Client: A tryptophan on one strand of my target sits against three side chains of my 94-residue minibinder. The target is a DUF2249 domain-containing protein from Micromonospora tulbaghiae.

Target sequence: MPTLATDPRLDVRDLPHGERHARVLAALDALPADAALVLVAPHALLPLLAEVEHRYAGQVVGEWLQDGPEVWQIRRHWQPVPA

Starting binder: PSREKVLEAIDTMITGLALSMRESKNPEFKAVLKKHIELLSKVKEKGGEGLFEVIEALAKEKTTNPYARQVNRQAVNFLALRVYLGKGSEEALD

The two are predicted to dock like this:
């Protein structure tokens, strides 16, 4: 039974603003097909989600583990291949 | 700023709002997202005319809704940086 504690986490709250997007994209590029990345952020990262959508052609999807307002946790994973 | 850059910036912001609205289960957050999608869609229909006034209005809005504060801030920061300050997409998407 997988748990959220086993998912890699990337907390961008303490990263310099100019490094956040590149660090997230690098983490997604390295993400295994059977794993999920949990992003921890101080806001919803709306423009970043748009960039992820375009870069990965809609293949990176997920859910919101924490919807703020102070802390946002966003789970991202590769879209499952249909059966 | 060019019309293409303005429309591209608006489209990017709408995309992030719409993805979040689709995935979120929080009705307060979703209501804020919907209002911003409607607002920016109207600016897009006018070819980007009025964007600066929308940015100003969002920046000046006083609200106790923490979701509105954060979405307003993200929209203002992204649109202003992308359209008027000439920042690249990486910096503007923060």
């Amino acid at each position: 039974m997988p748990t959220l504690a086993t998912d890699p986490r990337l907390d961008v709250r303490d990263l310099p603003h100019g490094e956040r997007h590149a660090r997230v994209l690098a983490a997604l590029d390295a993400l295994p097909a059977d794993a999920a990345l949990v992003l921890v952020a101080p806001h919803a990262l709306l423009p970043l989600l748009a960039e992820v959508e375009h870069r990965y052609a809609g293949q990176v999807v997920g859910e919101w583990l924490q919807d703020g307002p102070e802390v946002w946790q966003i789970r991202r994973h590769w879209q499952p291949v249909p059966a | 700023p060019s019309r293409e850059k303005v429309l591209e910036a608006i489209d990017t912001m709408i995309t992030g709002l719409a993805l979040s609205m689709r995935e979120s289960k929080n009705p307060e957050f979703k209501a804020v997202l919907k209002k911003h999608i409607e607002l920016l869609s109207k600016v897009k229909e006018k070819g980007g005319e009025g964007l600066f006034e929308v940015i100003e209005a969002l920046a000046k809005e006083k609200t106790t809704n923490p979701y509105a504060r954060q979405v307003n801030r993200q929209a203002v920061n992204f649109l202003a940086l992308r359209v008027y300050l000439g920042k690249g997409s990486e910096e503007a998407l923060d």

Consultant: That is target Trp72, touched by binder Phe29, Tyr67 and Gln70. All the structures and outcomes I describe are computed predictions about the interface, not measurements.

Client: In the binder, what about leucine 19 to phenylalanine, glutamate 23 to lysine, leucine 33 to phenylalanine and glutamine 70 to arginine?

Consultant: Leu19 touches target Leu49, Glu23 pairs with target Arg76, Leu33 meets target Leu46, and Gln70 hydrogen-bonds to target Trp72. Predicted affinity is far lower. The variant cannot be placed reliably, so repulsion between Lys23 and target Arg76 is only a guess.

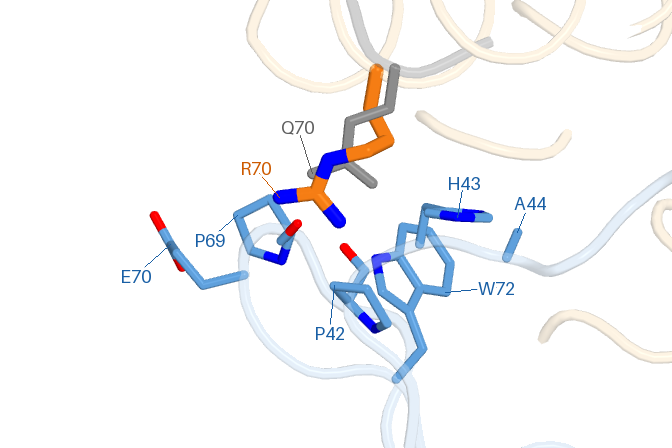
Glutamine 70 to arginine, overlaid on the earlier pose near target Pro69 and Trp72, with the old side chain gray, the new orange and target residues blue. Dashes in these pictures mark polar contacts in a single prediction; only those that persist from model to model count as bonds in the text.

Client: And leucine 19 to isoleucine, glutamate 23 to glutamine, glutamine 74 to glutamate and glutamate 90 to aspartate?

Consultant: Glu23 has its salt bridge, while Gln74 touches target His43 and Leu46. The set is computed to be unfavorable. Glu74 adds backbone hydrogen bonds, but losing salt bridges to target Arg76 and Arg20 may outweigh them.

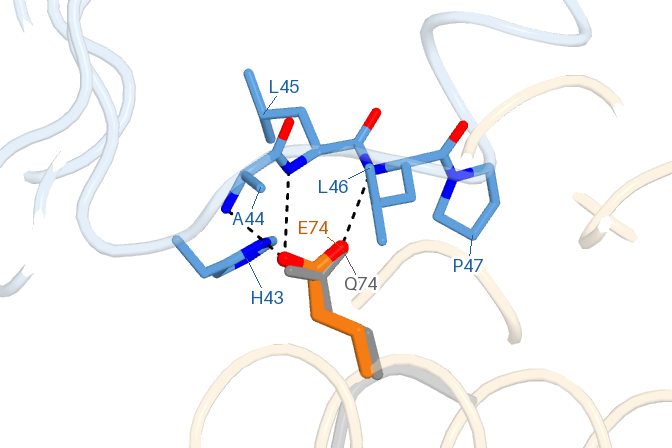
Glutamine 74 to glutamate, beside target His43 through Pro47.

Client: How about serine 20 to alanine, leucine 33 to alanine, phenylalanine 78 to tyrosine and leucine 93 to alanine?

Consultant: The originals touch target Trp64, Leu46, Pro47 and His21, respectively. These edits are predicted to improve binding and are carried forward. Binder Thr12 and Met13 now reach target Pro47, so smaller side chains may let the first helix settle closer.

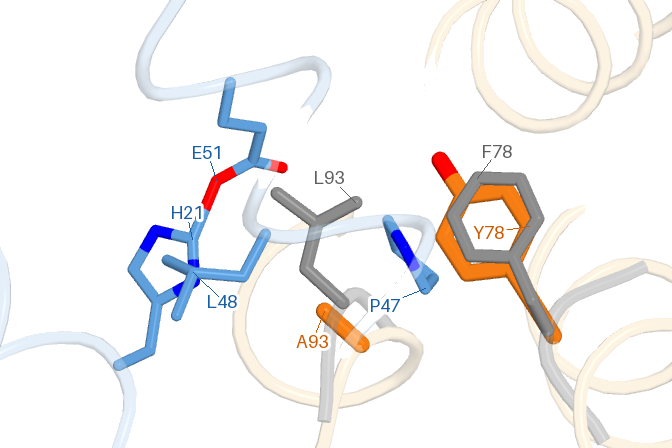
Leucine 93 to alanine and phenylalanine 78 to tyrosine, near target His21 and Pro47.

Client: What of glutamate 23 to alanine, lysine 25 to arginine, glutamine 74 to proline and glutamate 90 to histidine?

Consultant: Glu23 rests against target Gly62, and Gln74 hydrogen-bonds to target His43 and Leu46. Predicted affinity is lower than for the best design so far. Pro74 keeps only the histidine contact and may distort its own helix.

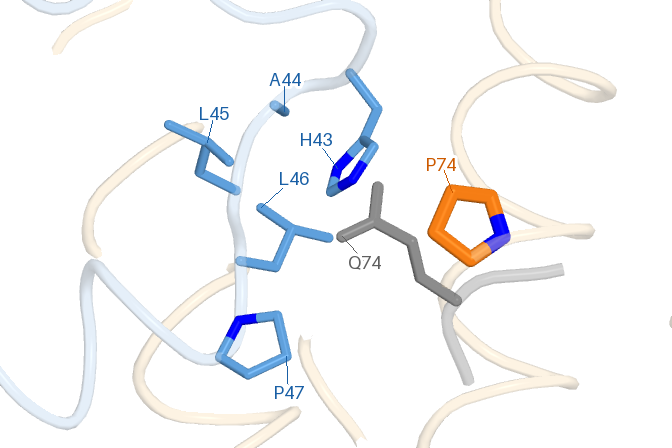
Glutamine 74 to proline, with target His43 and Leu46.

Client: Leucine 17 to asparagine, with glutamate 90 to serine?

Consultant: Leu17 lies against target Leu46, and Glu90 against target His21. The pair is predicted to boost binding, so both stay. Asn17 only grazes its partner, Ser90 keeps its contact, and binder Arg22 gains a salt bridge to target Glu53. Reduced bulk may allow better seating.

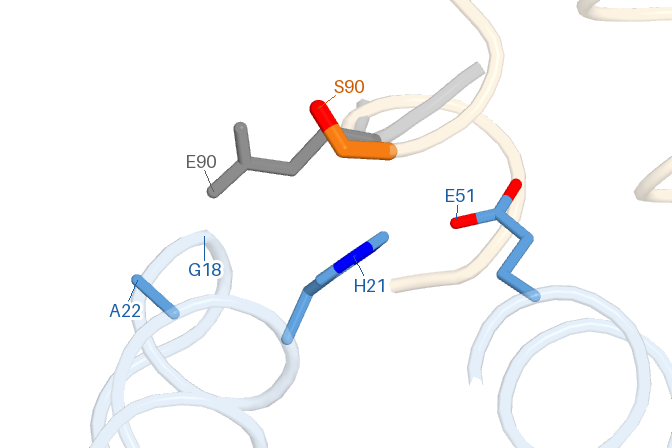
Glutamate 90 to serine, near target His21 and Glu51.

Client: What happens with glutamate 23 to serine, proline 66 to glycine, tyrosine 67 to phenylalanine and glutamine 70 to asparagine?

Consultant: Glu23 pairs with target Arg76, and the others contact the target loop around Pro69. This is predicted to impair binding. Ser23 loses the salt bridge, and Phe67 lacks the hydroxyl to bond with the backbone of target Asp67. Both losses plausibly contribute.

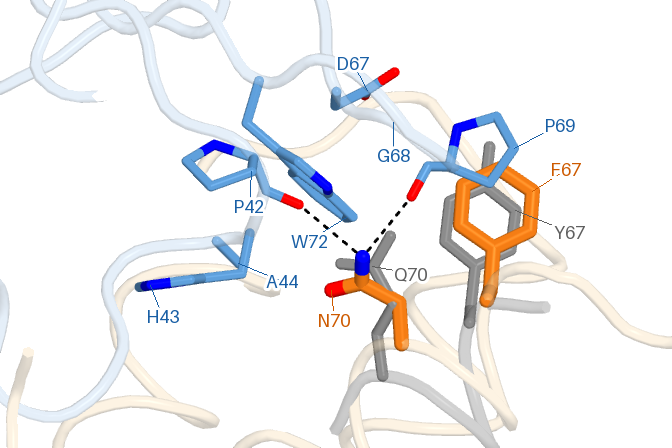
Glutamine 70 to asparagine and tyrosine 67 to phenylalanine, by target Pro69 and Trp72.

Client: And methionine 13 to alanine plus asparagine 26 to phenylalanine?

Consultant: Met13 touches target Pro47, and Asn26 target Asp67. The variant is computed to be unfavorable. Phe26 adds contact with target Trp64, apparently too little to offset Ala13 falling out of reach and packing lost along the binder's fourth helix.

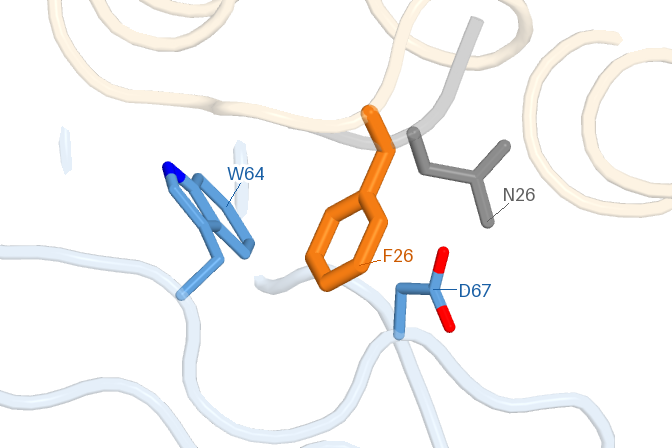
Asparagine 26 to phenylalanine, beside target Trp64 and Asp67.

Client: Suppose we take leucine 19 to glutamate, arginine 22 to lysine, glutamine 74 to phenylalanine and aspartate 94 to glutamine?

Consultant: Leu19 meets target Leu49 and Trp64, Arg22 pairs with target Glu53, and Asp94 touches target Arg20. Predicted affinity is lower. Lys22 loses the salt bridge, while Glu19 puts a negative charge beside that same target glutamate, probably repelling it.

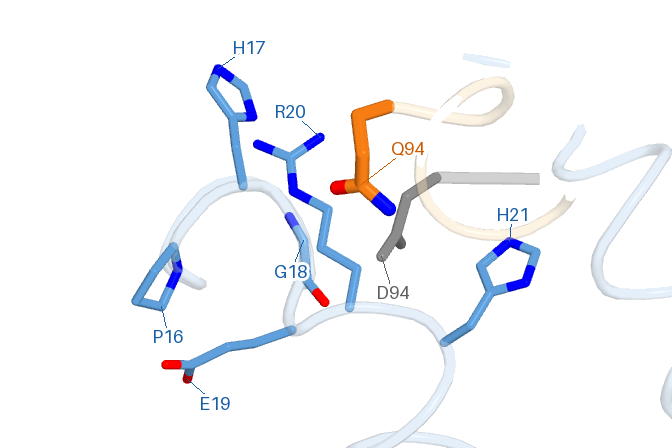
Aspartate 94 to glutamine, near target His17 and Arg20.

Client: What about lysine 25 to leucine, glutamine 70 to glutamate, valine 71 to alanine and aspartate 94 to phenylalanine?

Consultant: Gln70 hydrogen-bonds to target Pro69 and Trp72, Val71 touches target Leu46, and Asp94 bonds to the target's backbone. Together the edits are predicted to diminish binding. Those interactions disappear, and Phe94's new hydrophobic contacts seem not to compensate.

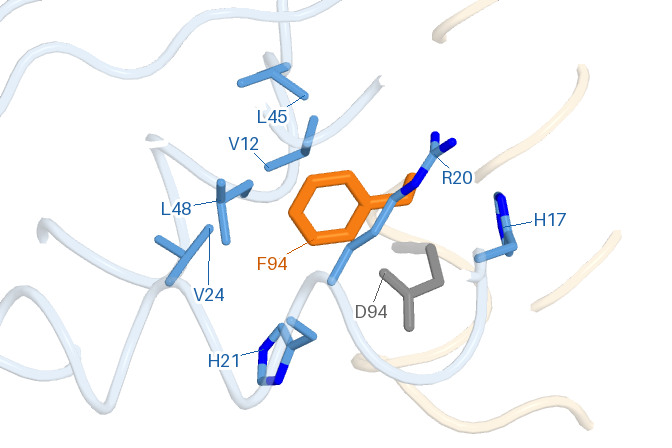
Aspartate 94 to phenylalanine, among target Val12, Leu45 and Leu48.

Client: Alanine 20 to valine, phenylalanine 29 to threonine, tyrosine 67 to glycine and glutamine 70 to aspartate?

Consultant: Ala20 touches target Trp64, and the other three surround target Trp72. This combination is computed to be unfavorable. Thr29 and Gly67 merely brush target Asp67, suggesting that the missing aromatic rings matter.

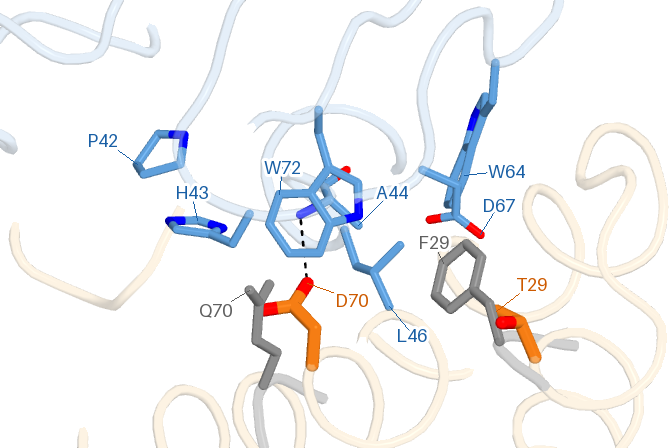
Glutamine 70 to aspartate and phenylalanine 29 to threonine, with target Trp64 and Trp72.

Client: How do lysine 44 to arginine, arginine 73 to alanine, glutamine 74 to isoleucine and leucine 81 to glycine fare?

Consultant: Only Gln74 has steady contacts, with target His43 and Leu46. Predicted affinity is higher, making this the best design so far. Ile74 lies against target His43 and Pro47, and Gln70 gains a bond to the backbone of target Ala44. Isoleucine may suit the nonpolar proline ring, though no edit is isolated.

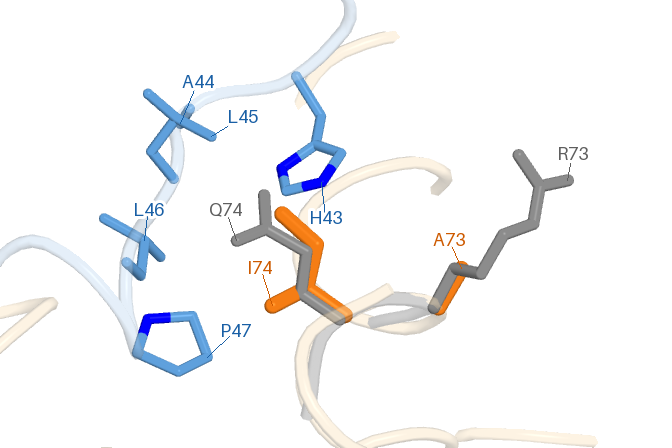
Glutamine 74 to isoleucine and arginine 73 to alanine, near target His43 and Pro47.

Client: And glutamate 23 to asparagine, phenylalanine 29 to glutamine, serine 89 to aspartate and alanine 93 to leucine?

Consultant: Glu23 pairs with target Arg76, Phe29 spans both target tryptophans, Ser89 skims target Glu51, and Ala93 touches target His21 and Pro47. The set is predicted to impair binding severely. The salt bridge and aromatic packing vanish, and Asp89 nears the like-charged glutamate, penalties that probably add up.

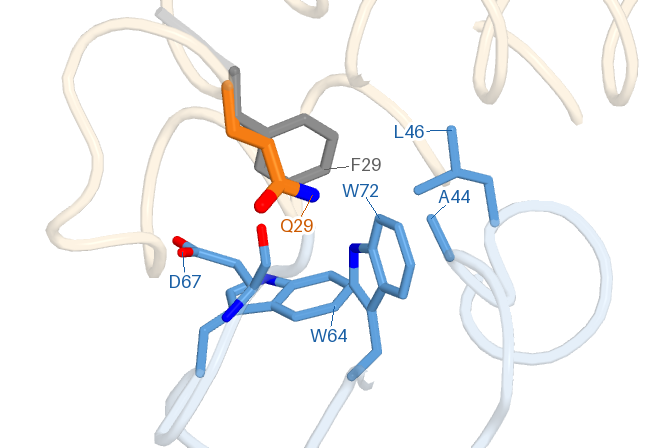
Phenylalanine 29 to glutamine, with target Trp64, Asp67 and Trp72.

Client: What of asparagine 17 to phenylalanine, tyrosine 67 to asparagine, glutamine 70 to phenylalanine and serine 90 to asparagine?

Consultant: Asn17 grazes target Leu46, Tyr67 and Gln70 flank target Trp72, and Ser90 bonds to the backbone of target His17. Predicted affinity is lower. Phe17 gains packing, but Asn67 and Phe70 both leave the tryptophan, a likely cost.

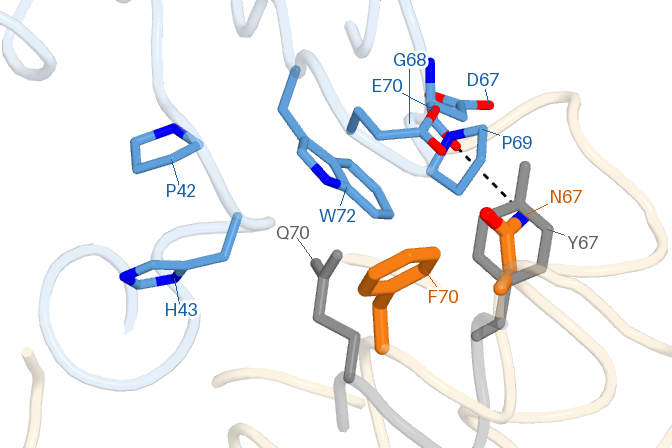
Glutamine 70 to phenylalanine and tyrosine 67 to asparagine, by target Pro69 and Trp72.

Client: Glutamate 23 to glycine, serine 24 to arginine, isoleucine 74 to threonine and alanine 93 to leucine?

Consultant: The originals contact target Arg76, Asp67, His43 and His21, respectively. These edits are predicted to diminish binding. Arg24 and Leu93 add packing, but Gly23 loses all steady contact and Arg24 lacks serine's hydrogen bond, so lost polar interactions may be responsible.

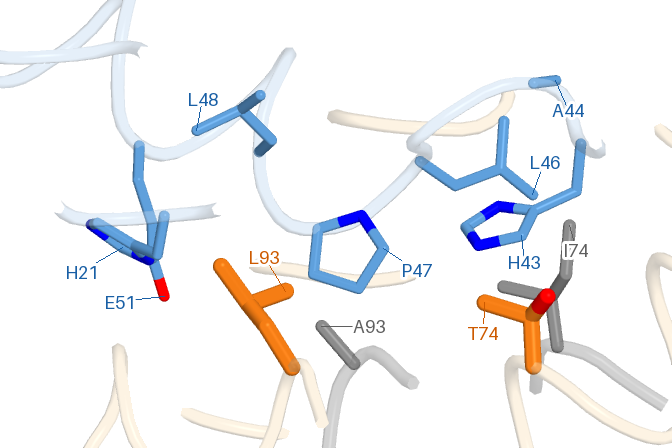
Alanine 93 to leucine and isoleucine 74 to threonine, around target Pro47 and Leu48.

Client: How about asparagine 17 to tryptophan with glutamine 70 to phenylalanine?

Consultant: Asn17 hardly reaches target Leu46, while Gln70 hydrogen-bonds to target Ala44, Pro69 and Trp72. The pair is computed to be strongly unfavorable. Phe70 makes none of those bonds. Trp17 meets target Leu46 as binder Val71 loses it, which suggests crowding.

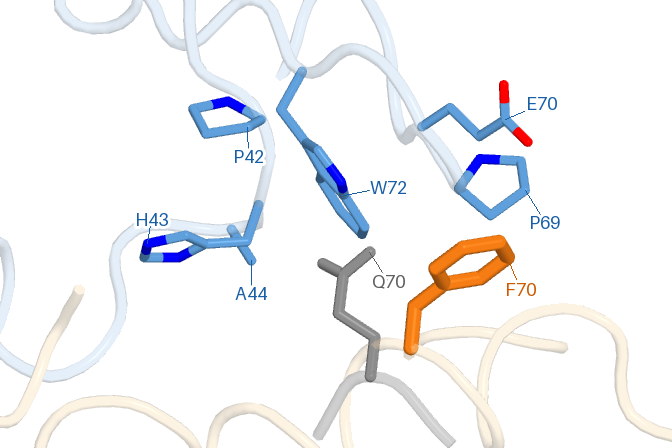
Glutamine 70 to phenylalanine, near target Pro69, Glu70 and Trp72.

Client: And asparagine 17 to leucine, tyrosine 78 to phenylalanine, glycine 81 to leucine and serine 90 to alanine?

Consultant: Asn17 skims target Leu46, Tyr78 touches target Pro47, Gly81 has no steady partner, and Ser90 bonds to target His17. Predicted affinity is much lower. Leu17 gains packing, but Ala90 loses the hydrogen bond and binder Arg22 its salt bridge. The binder may sit differently, though the contacts don't fully explain so large a drop.

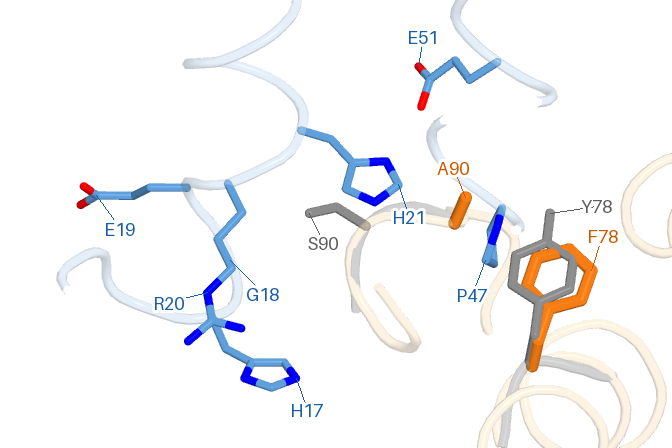
Serine 90 to alanine and tyrosine 78 to phenylalanine, with target His17, His21 and Pro47.

Client: Which design is best overall?

Consultant: The variant that introduces Ile74, with predicted affinity far higher than at the start. It carries binder Asn17, Ala20, Ala33, Arg44, Ala73, Ile74, Tyr78, Gly81, Ser90 and Ala93.

Its sequence: PSREKVLEAIDTMITGNALAMRESKNPEFKAVAKKHIELLSKVREKGGEGLFEVIEALAKEKTTNPYARQVNAIAVNYLAGRVYLGKGSSEAAD

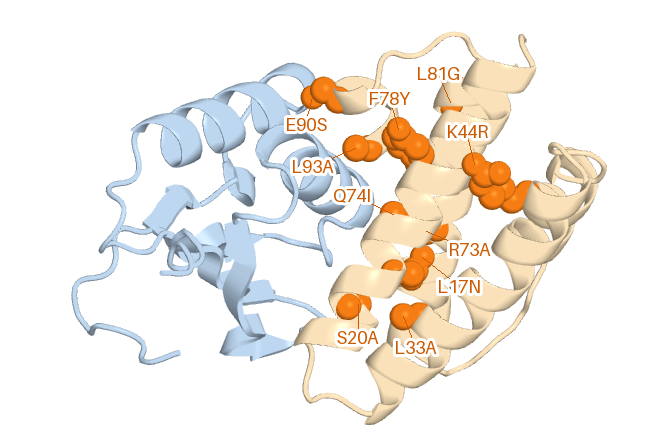
The final complex, with the target pale blue, the binder pale orange and side chains that differ from the start as orange spheres.

Client: What does this target want from a binder?

Consultant: Because the edits come in groups, individual preferences are inferences. The predictions favor aromatic rings at binder positions 29 and 67 against target Trp72, with a glutamine at 70 whose amide can both donate and accept hydrogen bonds. They also favor complementary charges: binder Glu23 facing target Arg76, and binder Arg22 facing target Glu53.

Along the target helix bearing Leu46, Pro47 and Leu49, they favor nonpolar packing from binder Met13, Leu19, Val71, Ile74 and Tyr78, with modest side chains at 17, 20, 33 and 93 and a serine at 90. They disfavor acids beside target Glu51 or Glu53, proline at binder position 74, large hydrophobic residues at 17 or 93, and trading away the hydrogen bonds of binder Glu23 and Gln70.